Mutations in an antibody Fv against a helix-turn-helix protein

Target, a helix-turn-helix domain-containing protein from Arcobacteraceae: MNEQLIDKYLSDINELGFEKTLTLDSHDVAKIFRVETRTIVNWAKENIGPKCKKIGKSYLYTKRDVAQFLAQN

Starting Fv: VH: QVQLVQSGAEVKKPGSSVKVSCKASGGTSSLFAMHWVRQAPGQGLEYLGYIQLVPVITNYNEKFKGRVTITADKSTSTAYMELSSLRSEDTAVYYCARDGPGGRYTALEYWGQGTMVTVSS VL: DVVMTQSPLSLPVTLGQPASISCRSSQSLVDDHGVNELYWFQQRPGQSPRRLIYKASNRDSGVPDRFSGSGSGTDFTLKISRVEAEDVGVYYCMQDYRSPLTFGQGTKLEIK

Computed backbone of the complex, before any changes:
């Protein structure tokens, strides 16, 4: 795993307007990937995509887990 | 502040191609999606497509049937839209518009000044 | 494609009076998180479009507070509480919920 690439994507996520966002929801992740929100929700339901946690009705992501997913590609 | 500056007006013959540039300045990364929108004289806004470099994505409005190509040069912070096989109905002002960080990534926050492309014989 | 339908297409208004523009989408624009991907733009004569409202109801910086957006799902409204001479132009709604992005036909606001 390349920690430098993960740190680069984390910086990119902050630059997109998420610097002060502690946790991301599926809509936030959809904007980062420029895909429809339902795509991210479906990935979460199918246990694919960035690592997330279901809290109530929502899927929540850390910025670092999203960056880690981007770094795998 | 972010500014989008487009290339100058063009007059083209039918069947030729046009390539319009859009240079972003004022600090933020080319990581935001850059969109292209056109407006024929007296008409509404029509969407052409976008490019984003992280992750690398291009997306085109299918209406243009592969006539549109959108590219970007990260080192110069410049996006390009090329429209081929020009027809008289392609006469329009072509705008670039970029997503921005306002409201945690929102669409079409910044707009270029527009580039008039006139297609006539 | 999501069809965006504006009403009215022509809106003559007396200075100082309110104005209201309707935008209706062929599909719901709200996701499971309650976010409506609906945007409003103003285009003054001879100028580029300018974004007024993002995500249905949020005013951009520098947009006067006489502009407000409301609605959810398929029905959205842009209101101007007191029309001023500088408000003349064409107003567009737009959705960013489904590819491709689509605009309404535009509403031309004119002073009577």
């Amino acid at each position: 795993m390349n920690e430098q690439l993960i740190d680069k994507y984390l910086s990119d996520i902050n630059e997109l307007g998420f610097e002060k966002t502690l946790t991301l929801d599926s809509h936030d992740v959809a904007k980062i990937f420029r895909v429809e929100t339902r795509t991210i929700v479906n990935w979460a339901k199918e246990n694919i995509g960035p690592k997330c946690k279901k809290i109530g009705k929502s899927y929540l992501y850390t910025k670092r887990d999203v960056a880690q997913f981007l770094a795998q590609n | 502040q972010v500014q989008l500056v487009q290339s100058g007006a063009e007059v083209k013959k039918p069947g030729s191609s046009v390539k319009v540039s859009c240079k972003a300045s004022g600090g933020t990364s080319s990581l935001f999606a850059m969109h292209w929108v056109r407006q024929a004289p007296g008409q509404g806004l029509e969407y052409l497509g976008y490019i984003q470099l992280v992750p690398v994505i291009t997306n085109y409005n299918e209406k243009f049937k592969g006539r549109v190509t959108i590219t970007a040069d990260k080192s110069t912070s410049t996006a390009y839209m090329e429209l081929s096989s020009l027809r008289s109905e392609d006469t329009a002002v072509y705008y670039c518009a970029r997503d921005g960080p306002g409201g945690r990534y929102t669409a079409l926050e910044y707009w270029g000044q527009g580039t008039m492309v006139t297609v006539s014989s | 494609d999501v069809v965006m339908t504006q009403s009215p297409l022509s809106l003559p208004v007396t200075l100082g009076q309110p104005a209201s523009i309707s935008c209706r989408s062929s599909q719901s624009l709200v996701d499971d998180h309650g976010v409506n991907e609906l945007y409003w733009f103003q285009q003054r004569p001879g100028q580029s479009p300018r974004r007024l409202i993002y995500k249905a109801s949020n005013r951009d910086s520098g947009v006067p507070d006489r502009f407000s957006g409301s609605g959810s799902g398929t029905d959205f409204t842009l209101k101007i509480s007191r029309v001023e001479a500088e408000d003349v132009g064409v107003y567009y709604c737009m959705q960013d919920y489904r590819s491709p992005l689509t605009f309404g036909q535009g509403t031309k606001l004119e002073i009577k």

The site was mostly helical, with a loop carrying target R34. In the starting model, heavy-chain Y50 and Y105 lay against that arginine, while heavy-chain D99 and light-chain D96 formed salt bridges with it. The heavy chain also covered target Y9, L16, F18 and F33, and the light chain faced a more polar area around target H27 and K31. Residues were numbered sequentially along each chain, not by an antibody scheme.

All structures and binding outcomes here were computed, not measured. Each mutant was made from the best design so far.

What light-chain E37->N did to predicted binding was reduce it sharply. The glutamate had formed a salt bridge with target K31 and a hydrogen bond with target H27. The mutant could not be placed reliably on the target. Asparagine is shorter and neutral, so loss of the charge pair was a likely cause. The starting design was kept.

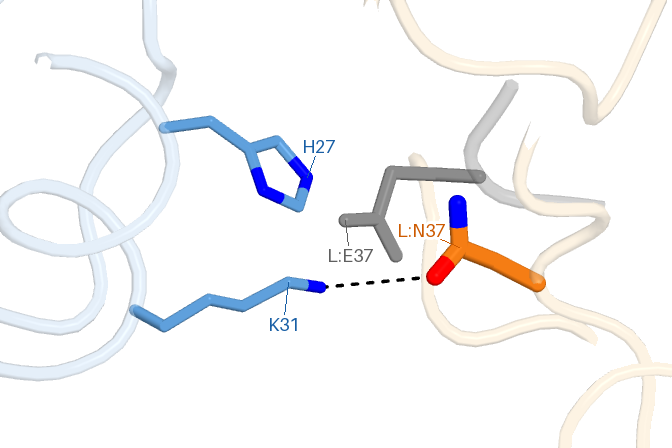
Light-chain E37->N beside target H27 and K31, with the old side chain gray, the new one orange and target residues blue. These views use one predicted model apiece and draw its polar contacts as dashes; the discussion ignores those that don't recur across predictions.

Binding-wise, the heavy-chain V54->D + light-chain D32->V + light-chain V35->Y mutant was predicted to be impaired. Heavy-chain V54 had rested on target Y9 and light-chain V35 on target H27, while light-chain D32 had no consistent partner. No dependable pose emerged. Putting a charge against an aromatic ring may have been costly, but the three effects could not be separated, and none of the mutations was kept.

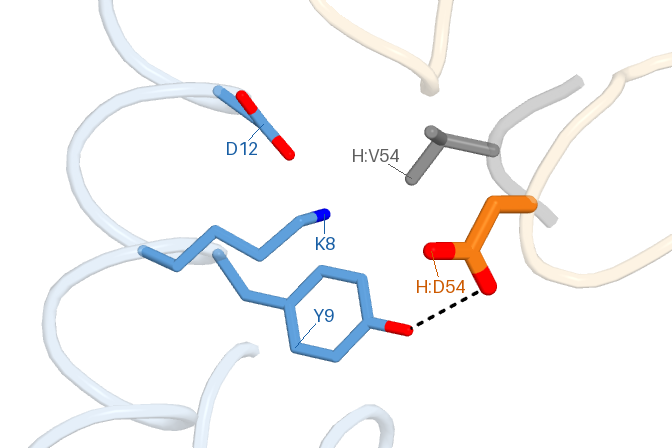
Heavy-chain V54->D with target K8, Y9 and D12.

As for light-chain D31->N + E37->Y + S99->V, the Fv ended up binding far worse in the prediction. Light-chain D31 had hydrogen-bonded to target T37, light-chain E37 had engaged target H27 and K31, and light-chain S99 had only grazed target E36. The new contacts were too uncertain to read. Removing two acids near a target lysine plausibly hurt, in line with the earlier loss of the glutamate alone. The mutant was dropped.

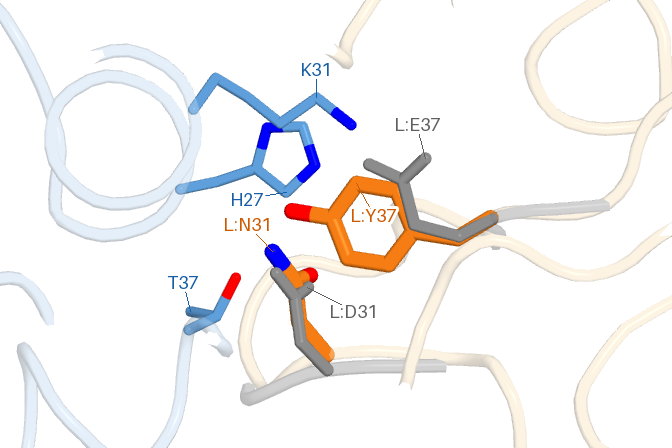
Light-chain E37->Y and D31->N, laid onto the earlier design's pose, with target H27, K31 and T37.

With heavy-chain P101->G, predicted binding improved. This CDR-H3 proline had only brushed target E15, L16 and G17, and the glycine made little contact either. The gains lay elsewhere: heavy-chain Y105 formed a backbone-to-backbone hydrogen bond with target L16, heavy-chain S29 met target D12, and heavy-chain L31 reached target L70. A more flexible backbone may have let the loop settle better. Heavy-chain Y105 left target F18, and light-chain V35 and E37 lost their contacts with target H27. This mutant became the best design so far, and the glycine was carried forward.

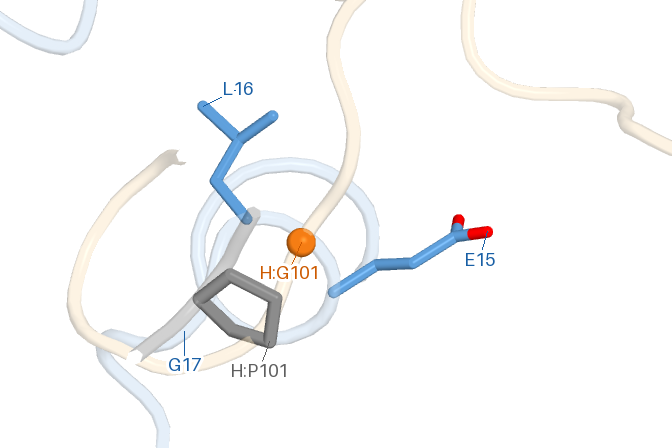
Heavy-chain P101->G with target E15, L16 and G17.

The effect of light-chain H33->N, relative to the best design so far, was a large drop in modelled binding. The CDR-L1 histidine had hydrogen-bonded to target D25 while lying against target H27. Asparagine kept the packing but bonded to target H27 instead. Farther away, target R34 lost its backbone hydrogen bond with heavy-chain Y50 and its salt bridge with light-chain D96. Its new bonds to heavy-chain Q52 and Y105 apparently did not compensate, and the histidine stayed.

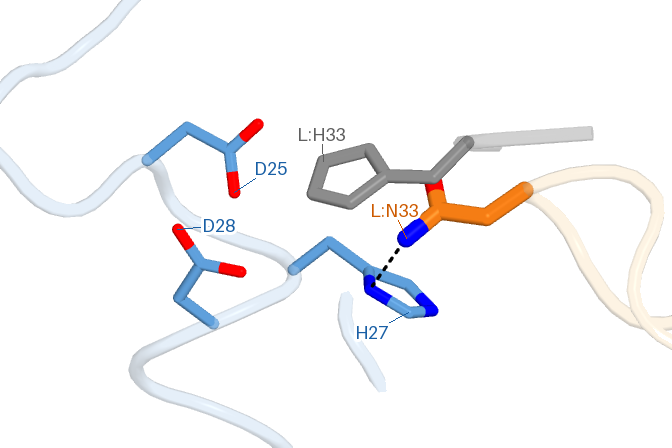
Light-chain H33->N with target D25, H27 and D28.

In computed binding, the heavy-chain D99->E mutant was severely impaired. Either acid at this CDR-H3 position formed a salt bridge with target R34. With glutamate, however, the arginine again lost its bonds to heavy-chain Y50 and light-chain D96, picking up heavy-chain L31, Q52 and I57 instead. One extra methylene seemed enough to upset the geometry even with the charge conserved. Aspartate was retained.

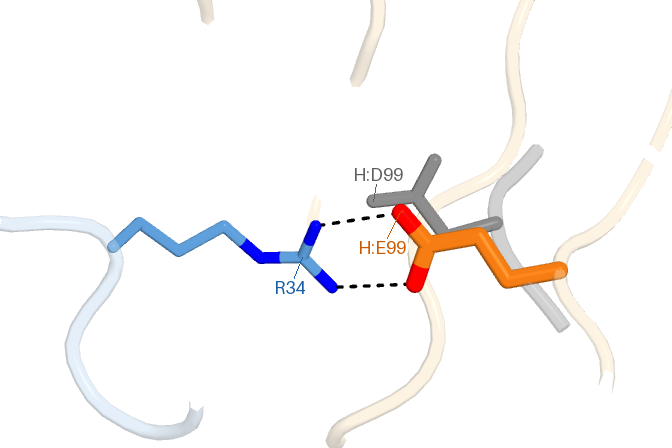
Heavy-chain D99->E with target R34.

As for heavy-chain S30->D + light-chain H33->T + light-chain D96->R, the Fv was expected to bind much worse. Heavy-chain S30 had scarcely reached target K8, but light-chain H33 had engaged target D25 and H27, and light-chain D96 had paired with target R34. The model found no trustworthy pose. Repulsion between the new arginine and target R34 was a reasonable suspect, though it was not tested alone. All three mutations were discarded.

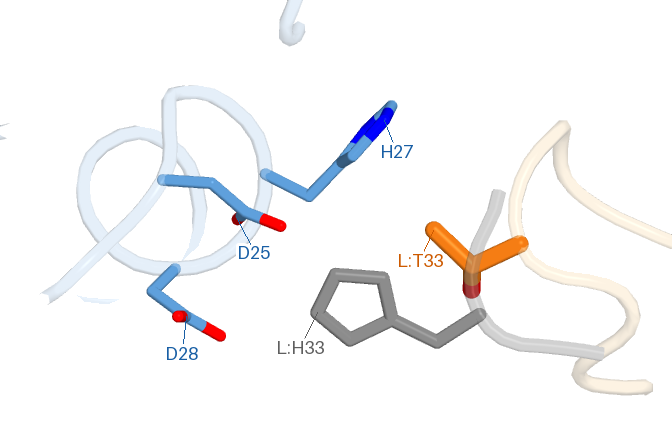
Light-chain H33->T with target D25, H27 and D28.

In the case of light-chain E37->L, predicted binding suffered badly. In the best design so far, the glutamate's remaining contact was its salt bridge with target K31, which leucine cannot form, and the mutant had no well-defined pose. Polar and nonpolar replacements had now both fared poorly, suggesting that the charge mattered. Glutamate stayed.

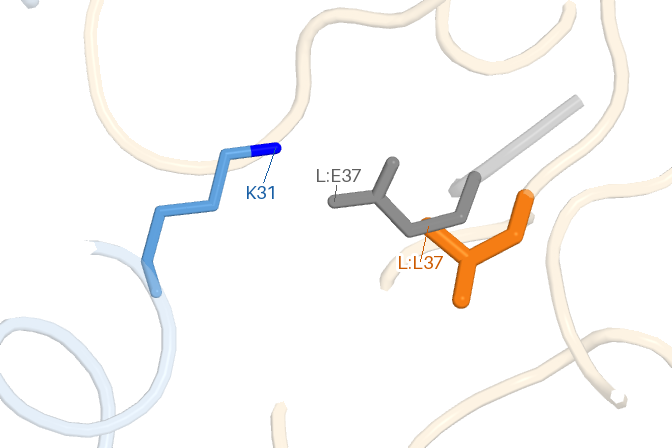
Light-chain E37->L with target K31.

What heavy-chain L31->W did to modelled binding was weaken it greatly. This CDR-H1 leucine had nestled among target D12, I13, L16 and L70. Tryptophan was probably too bulky for that largely hydrophobic space, although the mutant's placement was too uncertain to confirm a clash. Leucine was kept.

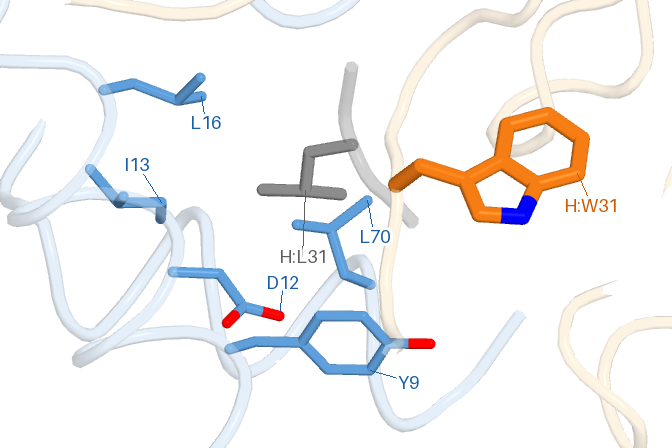
Heavy-chain L31->W with target Y9, D12, I13, L16 and L70.

Binding-wise, light-chain D31->S was impaired in the prediction. In the best design so far, the aspartate lay against target H27 and hydrogen-bonded to it. Serine kept only the packing, and its neighbors loosened: light-chain D32 left target H27, and light-chain H33 lost its bond to target D25. New bonds from light-chain E37 to target H27 and from light-chain R98 to target E36 seemed not to make up the difference. The mutation was not adopted.

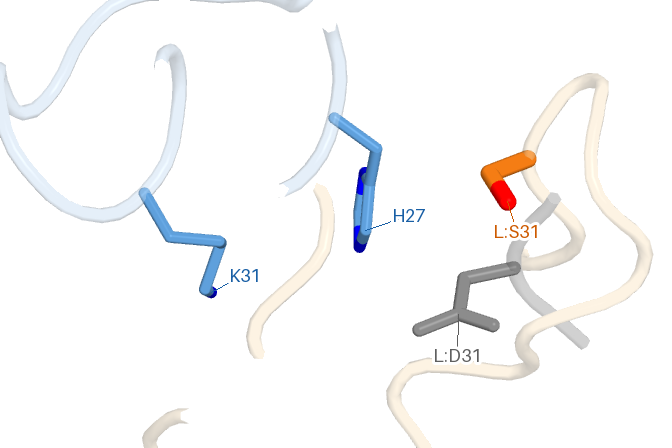
Light-chain D31->S with target H27 and K31.

With heavy-chain S29->A + Y50->F + Y105->F, the Fv ended up with far weaker predicted binding. Each mutation removed a hydroxyl. The alanine no longer touched target D12. Heavy-chain F50 still lay against target R34 but could not hydrogen-bond to its backbone, and the light-chain D96 salt bridge also disappeared. Heavy-chain F105 preserved the tyrosine's contacts with target L16 and R34. The pattern resembled the earlier disturbances around the arginine, but no single mutation could be blamed. The set was dropped.

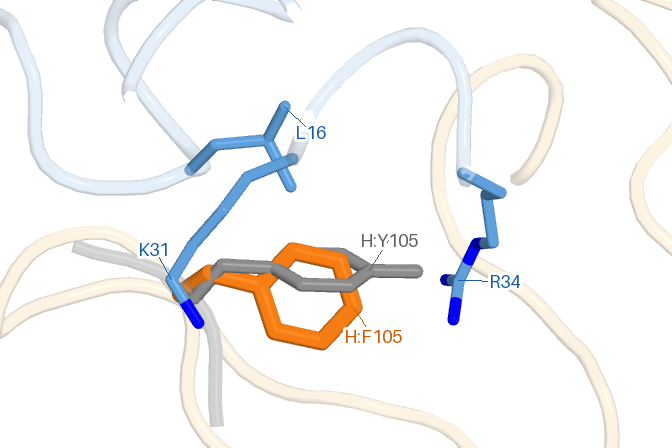
Heavy-chain Y105->F with target L16, K31 and R34.

On the matter of heavy-chain R104->F, computed binding suffered heavily. The CDR-H3 arginine had rested on target F18, hydrogen-bonded to target T21 and formed a salt bridge with target D28. Phenylalanine kept none of this and merely skimmed target L16 and G17. Despite new contacts from heavy-chain S30 and I57, reach and positive charge appeared hard to replace here. Arginine stayed.

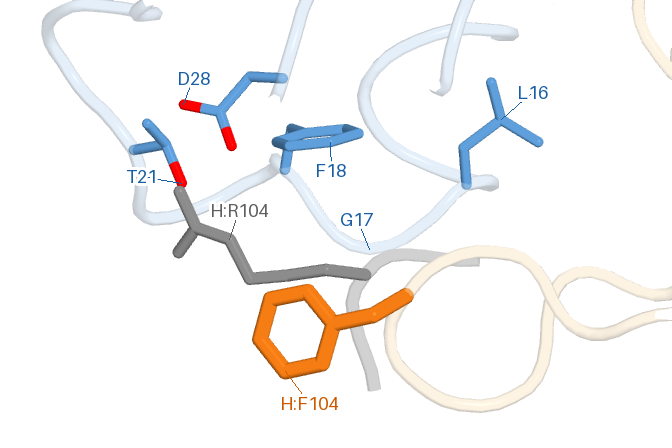
Heavy-chain R104->F with target L16, G17, F18, T21 and D28.

What heavy-chain I57->T did to predicted binding was reduce it. The CDR-H2 isoleucine had made only glancing contact with target F33 and V35, and threonine was similarly marginal against target F33 and R34. The contacts did not explain the loss. Isoleucine was retained.

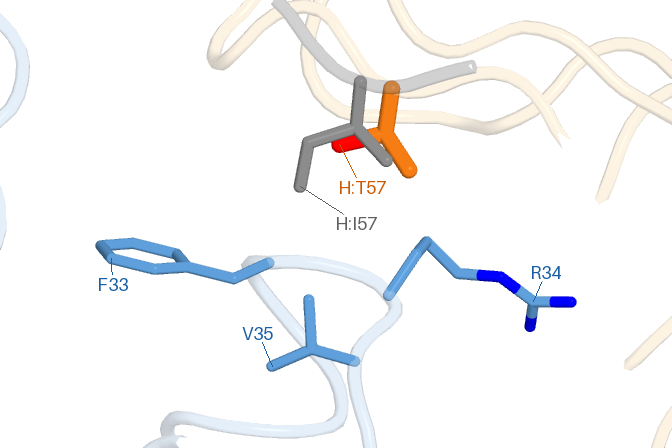
Heavy-chain I57->T with target F33, R34 and V35.

In modelled binding, the heavy-chain V54->I mutant was essentially unchanged. Both side chains sat against target Y9 and L70, so this CDR-H2 position seemed to have room for a slightly larger aliphatic group without profiting from it. The best design so far kept its valine.

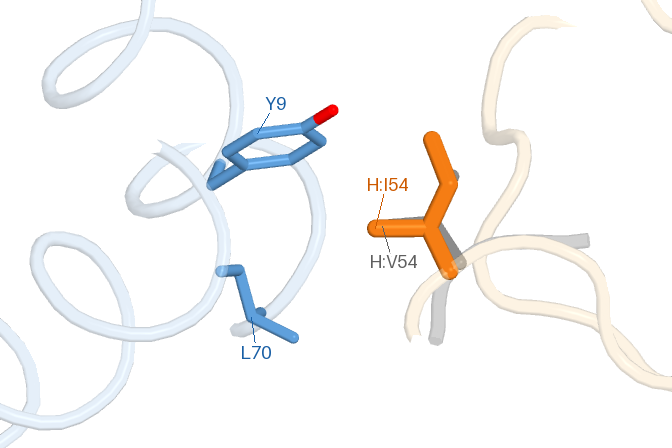
Heavy-chain V54->I with target Y9 and L70.

As for light-chain D31->Y, the Fv was predicted to bind far worse. Tyrosine gave up the aspartate's hydrogen bond to target H27 and leaned on target K31 instead. Target R34 once more traded its bonds with heavy-chain Y50 and light-chain D96 for bonds with heavy-chain Q52 and Y105. Together with the serine result, this suggested that the bond to target H27 helped position CDR-L1. Aspartate stayed.

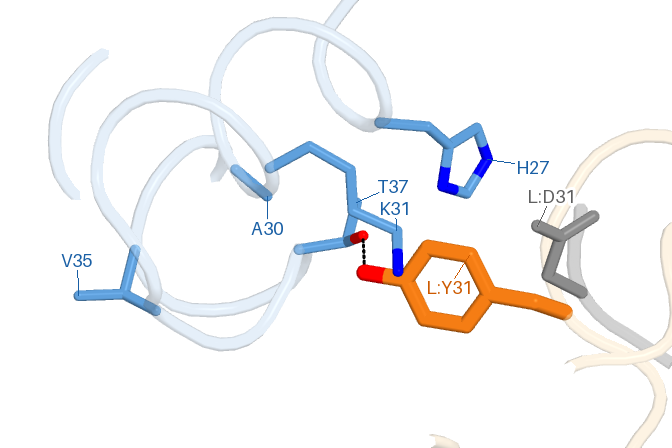
Light-chain D31->Y with target H27, A30, K31, V35 and T37.

With heavy-chain Y105->D, predicted binding suffered greatly. The CDR-H3 tyrosine had lain against target L16 and R34 and shared a backbone hydrogen bond with the leucine. Aspartate replaced all that with a salt bridge to target R34. CDR-H1 contacts shifted too: heavy-chain S30 and L31 gained hydrogen bonds, but heavy-chain F32 left target E15 and L16, and heavy-chain S29 left target D12. The added polar contacts were apparently worth less than the lost packing, and the mutation was discarded.

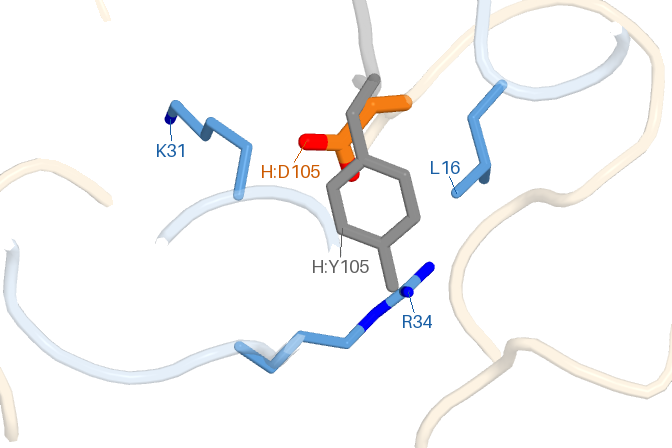
Heavy-chain Y105->D with target L16, K31 and R34.

The effect of heavy-chain P55->L + heavy-chain V56->G + light-chain S99->A was a large rise in predicted binding. The CDR-H2 proline had touched only target F33, whereas leucine also reached target L70 and N73. Nearby, heavy-chain I57 settled onto target V35, while light-chain D31 lost its packing against target H27 but kept the hydrogen bond. The other two mutated positions had no stable target contact before or after. Fuller coverage of the hydrophobic patch was a plausible reason, perhaps helped by a more flexible loop, but no mutation was tested alone. All three were carried into the new best design so far.

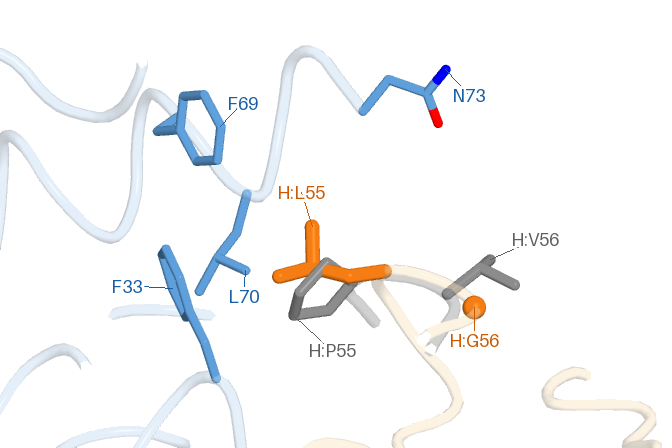
Heavy-chain P55->L and V56->G with target F33, F69, L70 and N73.

Binding-wise, the heavy-chain H35->D + heavy-chain Y50->E + light-chain H33->S mutant was strongly impaired in the model. Heavy-chain E50 formed a salt bridge with target R34 in place of the tyrosine's packing and backbone hydrogen bond. Heavy-chain D35 lost the histidine's faint contact with that arginine, and light-chain S33 held neither target D25 nor H27. Heavy-chain T28 gained a bond to target E15. Extra negative charge seemed a poor exchange for the lost contacts, though the individual effects were unresolved. The mutant was dropped.

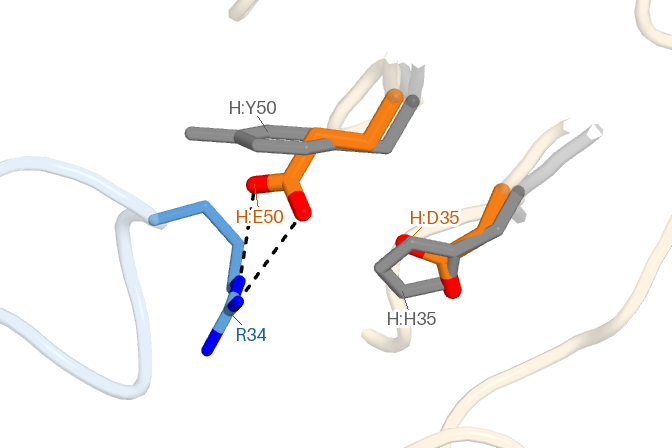
Heavy-chain Y50->E and H35->D with target R34.

The best design overall carried heavy-chain P55->L + V56->G + P101->G together with light-chain S99->A. It was predicted to bind far better than the starting Fv, and its interface was modelled with confidence.

Final Fv: VH: QVQLVQSGAEVKKPGSSVKVSCKASGGTSSLFAMHWVRQAPGQGLEYLGYIQLVLGITNYNEKFKGRVTITADKSTSTAYMELSSLRSEDTAVYYCARDGGGGRYTALEYWGQGTMVTVSS VL: DVVMTQSPLSLPVTLGQPASISCRSSQSLVDDHGVNELYWFQQRPGQSPRRLIYKASNRDSGVPDRFSGSGSGTDFTLKISRVEAEDVGVYYCMQDYRAPLTFGQGTKLEIK

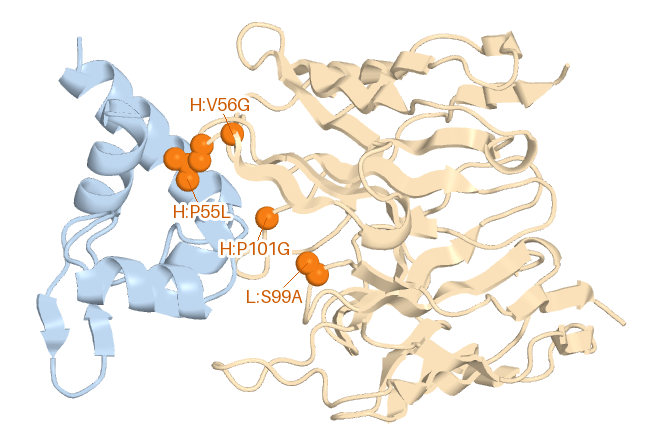
The whole final complex, with the target pale blue, the Fv pale orange and the side chains that differ from the start as orange spheres.

Taken together, the predictions favored a precise enclosure of target R34: aspartates at heavy-chain 99 and light-chain 96 for salt bridges, a tyrosine at heavy-chain 50 to bond to its backbone, and an aromatic ring at heavy-chain 105 that also covered target L16. Around this they favored complementary charges, with light-chain E37 against target K31 and heavy-chain R104 against target D28, plus hydrogen bonds from light-chain D31 and H33 to target H27 and D25, respectively.

On the hydrophobic surface formed by target Y9, I13, L16, F33, V35 and L70, the predictions favored medium-sized aliphatic side chains: leucine at heavy-chain 31, valine or isoleucine at heavy-chain 54, isoleucine at heavy-chain 57 and, as part of a combined change, leucine at heavy-chain 55. They also preferred glycine to proline at heavy-chain 101. They weighed against removing paired charges, lengthening the acid at heavy-chain 99, putting a bulky ring at heavy-chain 31, and trading the tyrosines around target R34 for acids, even where a new salt bridge formed.